Side-chain swaps in a minibinder directed at ribosomal protein eL33

The target is large ribosomal subunit protein eL33 from Candidatus Altarchaeales, possibly a single domain of it, with the sequence: MKGKIVNYRGGKRTQYSNQMVVSLSESKNKDDAVKLIGSKVEWKTETDKKIAGKVSRAHGNNGCVLARFNRGLPGQSLGTDVEITGKGN

The starting design is a minibinder of 63 residues: PNVALVLSQFLEPFPEREQNFYEDKMFDILEAQEFNSKDEVLAYIKILYDKYEPEYLEFIAND

The site centres on the target's strands, where Lys54, Ser56, Arg57 and Arg68 join the loop residue Arg9 in a polar, positively charged surface, with Tyr16 and Gln19 nearby. The binder's second helix lies against this surface. Its first helix and N-terminal loop face a neighbouring part of the target, which includes Lys30, the nonpolar Val34 and Ile37, and the terminal Gly88 and Asn89. All structures described here, like every gain, loss or tie, are estimated by computation rather than measured.

Trial 1. The starting design receives L5F/F59Y. Leu5, in the binder's first helix, rests against target Ile37 and Asn89, while Phe59, in the third, has no lasting contact with the target. Predicted affinity for the L5F/F59Y variant goes up, and it becomes the running best. Phe5 keeps both partners and also reaches target Val34, Tyr59 remains unengaged, and binder Glu31 gains packing against target Lys54. The larger ring plausibly covers more of the nonpolar patch, although the effects of the two swaps cannot be separated.

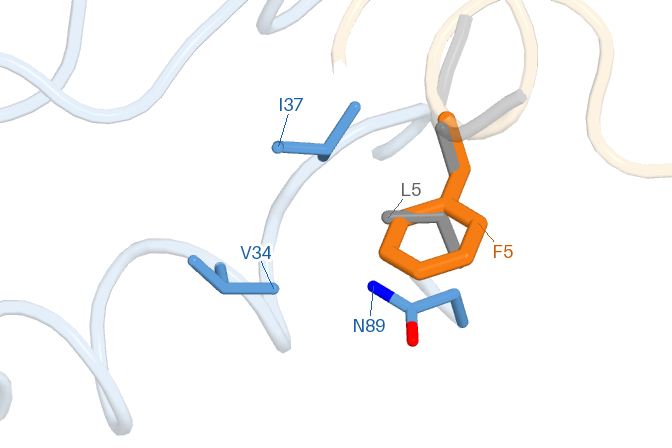
The L5F swap beside target Val34, Ile37 and Asn89, with the old side chain in gray, the new one in orange and the target's residues in blue. These views use one predicted model apiece and draw its polar contacts as dashes; the text goes by what most predictions agree on, which may be fewer bonds.

Trial 2. Q19V replaces the binder's own Gln19, a second-helix residue whose backbone forms a hydrogen bond with target Arg57. Modelled binding of this variant is on par with that of the running best, and the swap is not kept. Val19 lies against Arg57 in place of that bond. Binder Glu12 loses its salt bridge to target Lys30, and binder Glu23 its packing against target Arg68. Either the new contact offsets these losses, or they cost little.

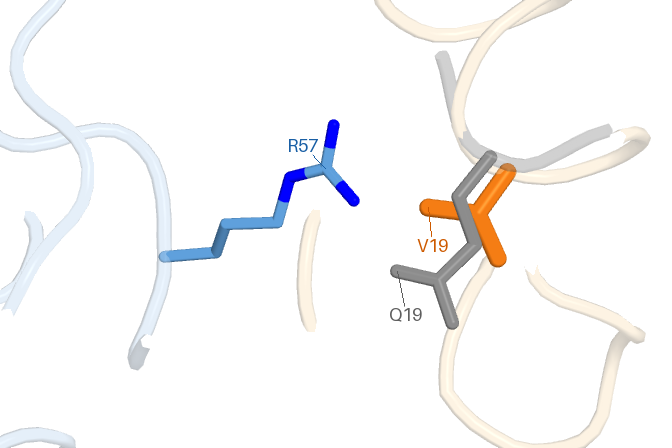
The Q19V swap, shown with target Arg57.

Trial 3. N20Q lengthens binder Asn20, which sits in the second helix, leans on target Arg9 and hydrogen-bonds to Arg57. Owing to N20Q, the complex is predicted to weaken greatly. Gln20 retains both contacts and adds a hydrogen bond to Arg9, but binder Glu23 loses its hydrogen bond to target Ser56 and its packing against Arg68. The extra methylene group may fit only at the expense of the neighbouring polar network.

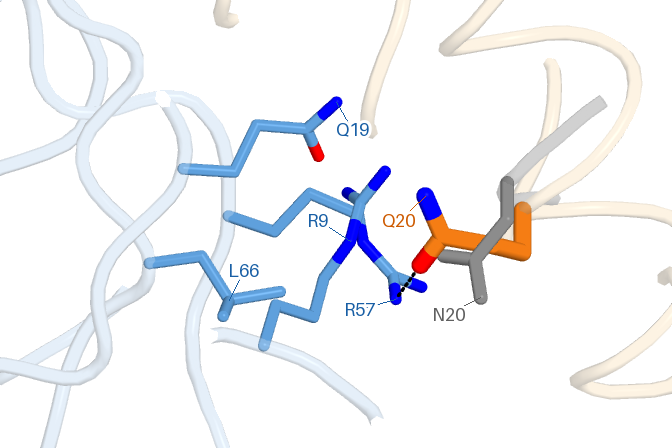
The N20Q swap among target Arg9, Gln19, Arg57 and Leu66.

Trial 4. N20D puts an acid of similar size in place of the same asparagine, between target Arg9 and Arg57. Predicted affinity for the N20D variant goes down. Asp20 forms salt bridges with both arginines and still rests on Arg9, while binder Glu23 no longer packs against target Arg68. The contacts alone do not explain the decline. One possibility is that another charge close to binder Glu23 and Asp24 costs more in repulsion and desolvation than its salt bridges return.

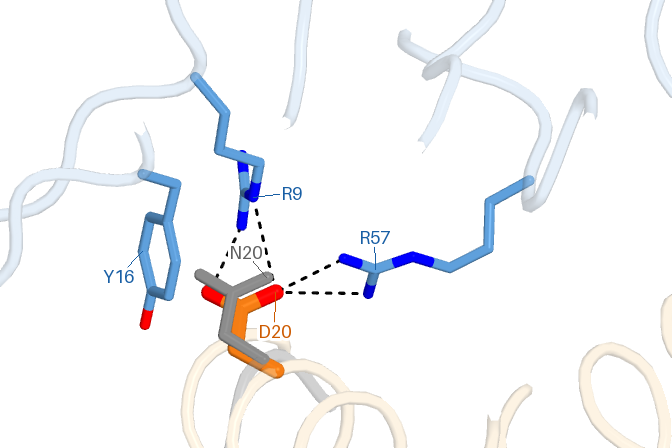
The N20D swap with target Arg9, Tyr16 and Arg57.

Trial 5. D24N removes the charge from binder Asp24, a second-helix residue that forms salt bridges with target Arg9 and Arg68 and a hydrogen bond with target Gln19. Here the computed binding is far weaker than that of the running best. Asn24 hydrogen-bonds to target Tyr16, Gln19 and Arg68 and lies against Tyr16. Binder Asn20 and Glu23 gain polar contacts with Arg9, though Glu23 loses its packing against Arg68. Neutral hydrogen bonds appear to be a poor substitute for a carboxylate held between two arginines.

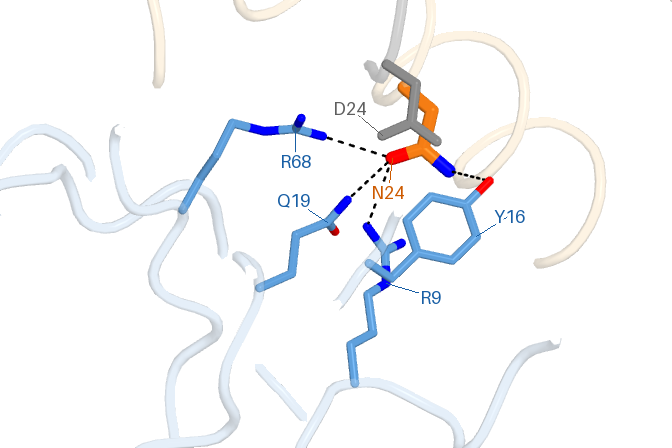
The D24N swap among target Arg9, Tyr16, Gln19 and Arg68.

Trial 6. F5D/E12R alters the binder's first helix, where Phe5 covers target Val34, Ile37 and Asn89, and Glu12 pairs with target Lys30. With these swaps, the complex is expected to weaken sharply. The binder can no longer be placed reliably on the target, so no new contacts can be assigned. An acid facing a nonpolar patch and an arginine facing a lysine are both plausible causes.

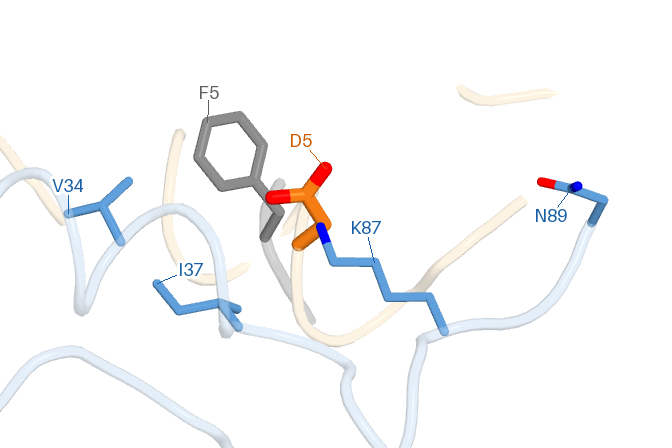
The F5D swap with target Val34, Ile37, Lys87 and Asn89.

Trial 7. F5L/F27Q returns binder Phe5, on the target's Val34 and Ile37 patch, to leucine, and replaces Phe27, which projects from the second helix onto target Ser56 and Arg68. Predicted affinity for this variant falls steeply, and its bound arrangement is uncertain. Since the starting design accommodates Leu5, the loss of nonpolar surface at position 27 is a reasonable suspect, but F27Q is not tested alone.

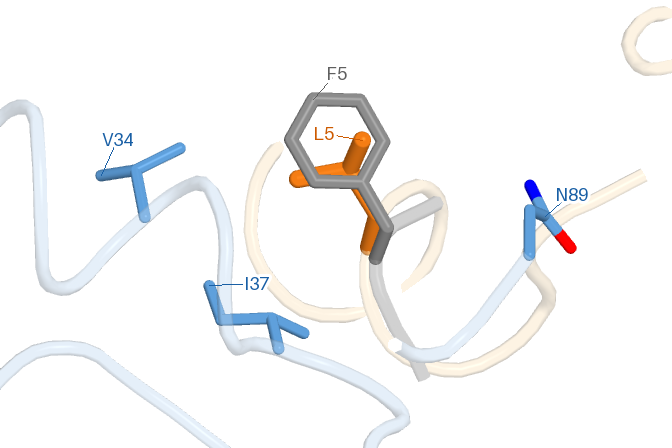
The F5L swap beside target Val34, Ile37 and Asn89.

Trial 8. N2V changes Asn2 in the binder's N-terminal loop, which hydrogen-bonds to the backbone of target Ile37. The variant's modelled binding is much weaker than that of the running best. Val2 finds no stable partner, binder Phe5 loses contact with Ile37, and binder Glu31 stops packing against target Lys54. A valine side chain cannot form hydrogen bonds, and the asparagine's bond may be what keeps the start of the first helix seated.

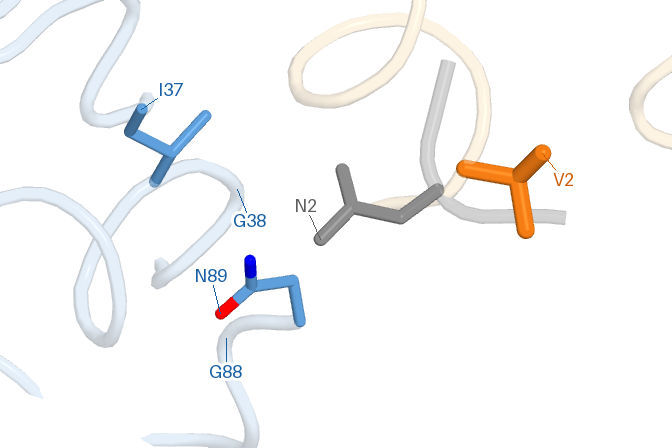
The N2V swap near target Ile37, Gly38, Gly88 and Asn89.

Trial 9. E12Q neutralises binder Glu12, the first-helix partner of target Lys30. Owing to E12Q, the modelled complex weakens. Gln12 makes no persistent contact, and binder Glu23 loses its hydrogen bond to target Ser56. Lost charge attraction probably contributes. However, the same salt bridge disappears in trial 2 without a net penalty, so the change at Glu23 may matter as well.

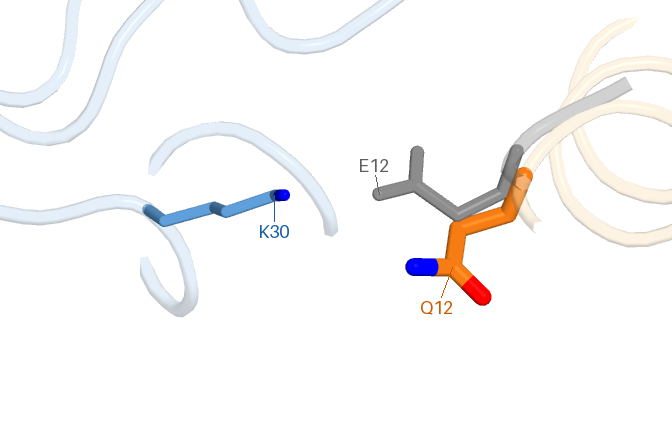
The E12Q swap, shown with target Lys30.

Trial 10. N2S/S8E changes two binder residues that meet target Ile37: Asn2 bonds to its backbone, and Ser8 rests against it from the first helix. Predicted affinity for the N2S/S8E variant drops by a wide margin, and no dependable binding geometry emerges. Serine may be too short to replace the asparagine, and glutamate may be too large and charged to lie beside isoleucine. The trial does not distinguish these explanations.

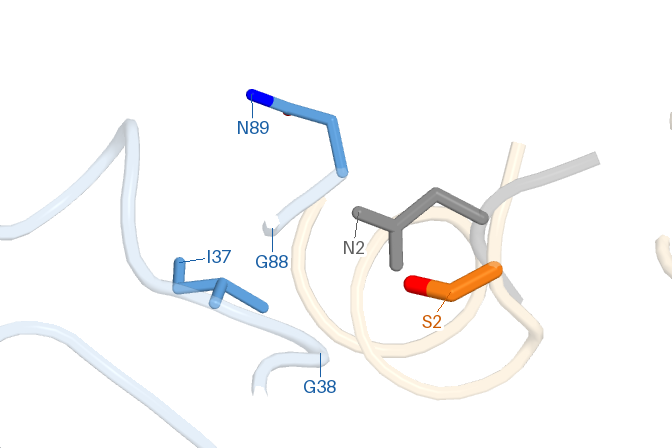
The N2S swap near target Ile37, Gly38, Gly88 and Asn89.

Trial 11. D24E keeps the charge but extends the reach of binder Asp24, which engages target Arg9, Gln19 and Arg68. For this variant, computed binding is weaker than that of the running best. Glu24 holds those partners and also touches target Tyr16, but its neighbours rearrange. Binder Asn20 trades packing against Arg9 for a hydrogen bond, while binder Glu23 gains a salt bridge to Arg9 and loses its Ser56 bond and Arg68 packing. The penalty is smaller than for D24N, which suggests that charge matters most here and length comes second.

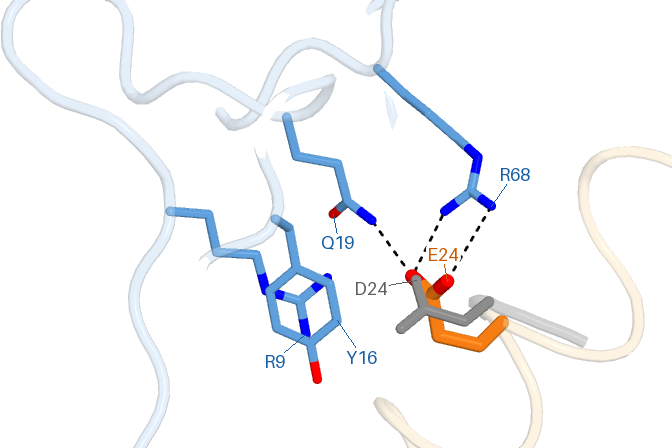
The D24E swap among target Arg9, Tyr16, Gln19 and Arg68.

Trial 12. N20R introduces a long, basic side chain where binder Asn20 contacts target Arg9 and Arg57. As a result, the complex is predicted to weaken severely. Arg20 sits close to the similarly charged Arg9, and binder Asp24 loses its salt bridge to that residue. Binder Glu23 pairs with Arg9 but stops packing against target Arg68, which gains binder Asp28 as a partner. Repulsion probably disturbs the network more than these new pairs can repair.

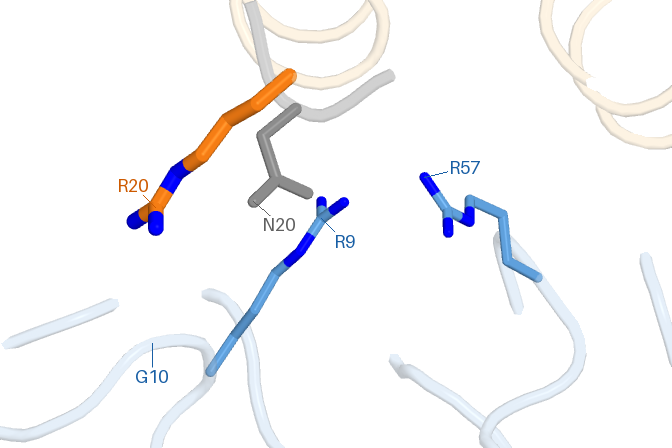
The N20R swap with target Arg9, Gly10 and Arg57.

Trial 13. F27M exchanges the ring of binder Phe27, which lies on target Ser56 and Arg68, for a flexible nonpolar chain. Predicted affinity for the F27M variant goes up, and the swap joins L5F/F59Y in the running best. Met27 touches only Arg68, and binder Glu31 loses both its packing and its salt bridge with target Lys54. These contacts do not account for the gain, although methionine may adapt more easily to the aliphatic part of the arginine.

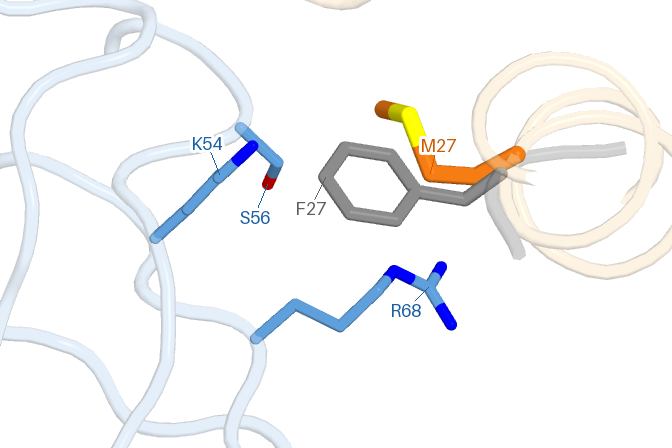
The F27M swap beside target Lys54, Ser56 and Arg68.

Trial 14. Q9M/N20Q is made on the new running best. Binder Gln9, in the first helix, only grazes target Val34, while binder Asn20 contacts target Arg9 and Arg57. Binding of this variant is expected to be far weaker than that of the running best. Met9 has no lasting partner, and Gln20 engages target Arg9 and Tyr16 but releases Arg57. Binder Glu16 gains a salt bridge to Arg9 as Asp24 loses its own, and Glu23 loses its packing against target Arg68. Given trial 3, N20Q could explain the decline, leaving the effect of Q9M unknown.

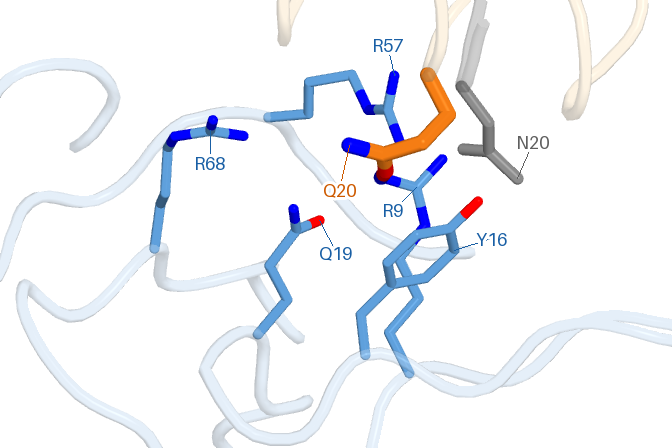
The N20Q swap among target Arg9, Tyr16, Gln19, Arg57 and Arg68.

Trial 15. E23D shortens Glu23 in the binder's second helix, which hydrogen-bonds to target Ser56 and both packs and forms salt bridges with Arg57 and Arg68. Owing to E23D, the modelled complex weakens greatly. Asp23 keeps both salt bridges and gains a backbone hydrogen bond to Arg68, and binder Glu31 pairs with target Lys54 again. The Ser56 bond and Arg68 packing are gone, however, suggesting that this position needs the reach of glutamate as well as its charge.

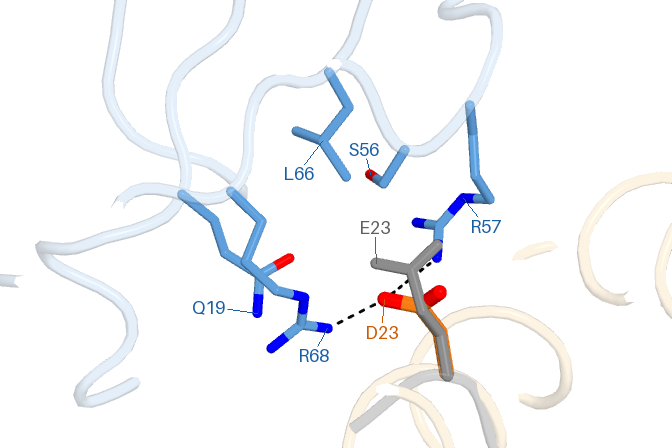
The E23D swap with target Gln19, Ser56, Arg57, Leu66 and Arg68.

Trial 16. E23S places a small, neutral side chain where binder Glu23 spans target Ser56, Arg57 and Arg68. Predicted affinity for the E23S variant goes down sharply. Ser23 makes only a hydrogen bond to Arg57, and Arg68 pairs with binder Asp28 instead of Asp24. The glutamate therefore seems both to attract the arginines and to help position Arg68 for Asp24.

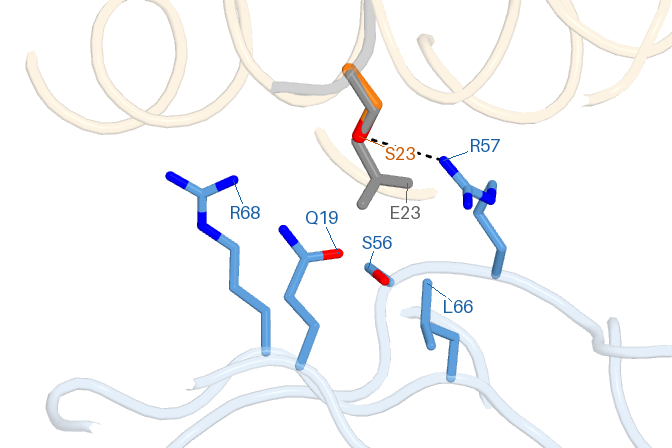
The E23S swap with target Gln19, Ser56, Arg57, Leu66 and Arg68.

The best design overall is that of trial 13, carrying L5F/F27M/F59Y. Its interface is modelled with confidence, and its predicted binding is far stronger than that of the starting design.

Its sequence is: PNVAFVLSQFLEPFPEREQNFYEDKMMDILEAQEFNSKDEVLAYIKILYDKYEPEYLEYIAND

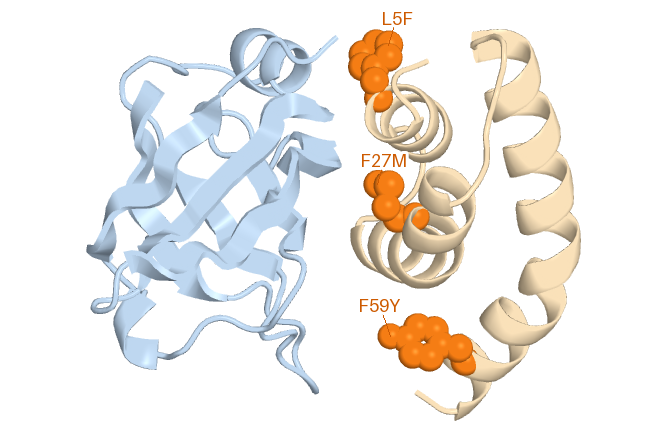
The whole final complex, with the target in pale blue, the binder in pale orange and the side chains that differ from the start as orange spheres.

The predictions favor a binder whose second helix matches the target's arginines in both charge and length. Binder Glu23 spans target Ser56, Arg57 and Arg68, the shorter Asp24 links target Arg9, Gln19 and Arg68, and the small, neutral Asn20 sits between Arg9 and Arg57. Beside them, a flexible nonpolar methionine is preferred at position 27, against Arg68. On the other part of the site, the favored binder has Asn2 bonding to the backbone of target Ile37 and Gly88, an acid at position 12 facing target Lys30, and probably a large nonpolar residue at position 5 over target Val34 and Ile37. Binder position 19 tolerates valine, and the salt bridge from Glu31 to target Lys54 appears dispensable. The predictions argue against lengthening or charging position 20, resizing or neutralising the acids at 23 and 24, and removing the amide at 2 or the charge at 12. Added salt bridges or hydrogen bonds do not by themselves signal better predicted binding to this target.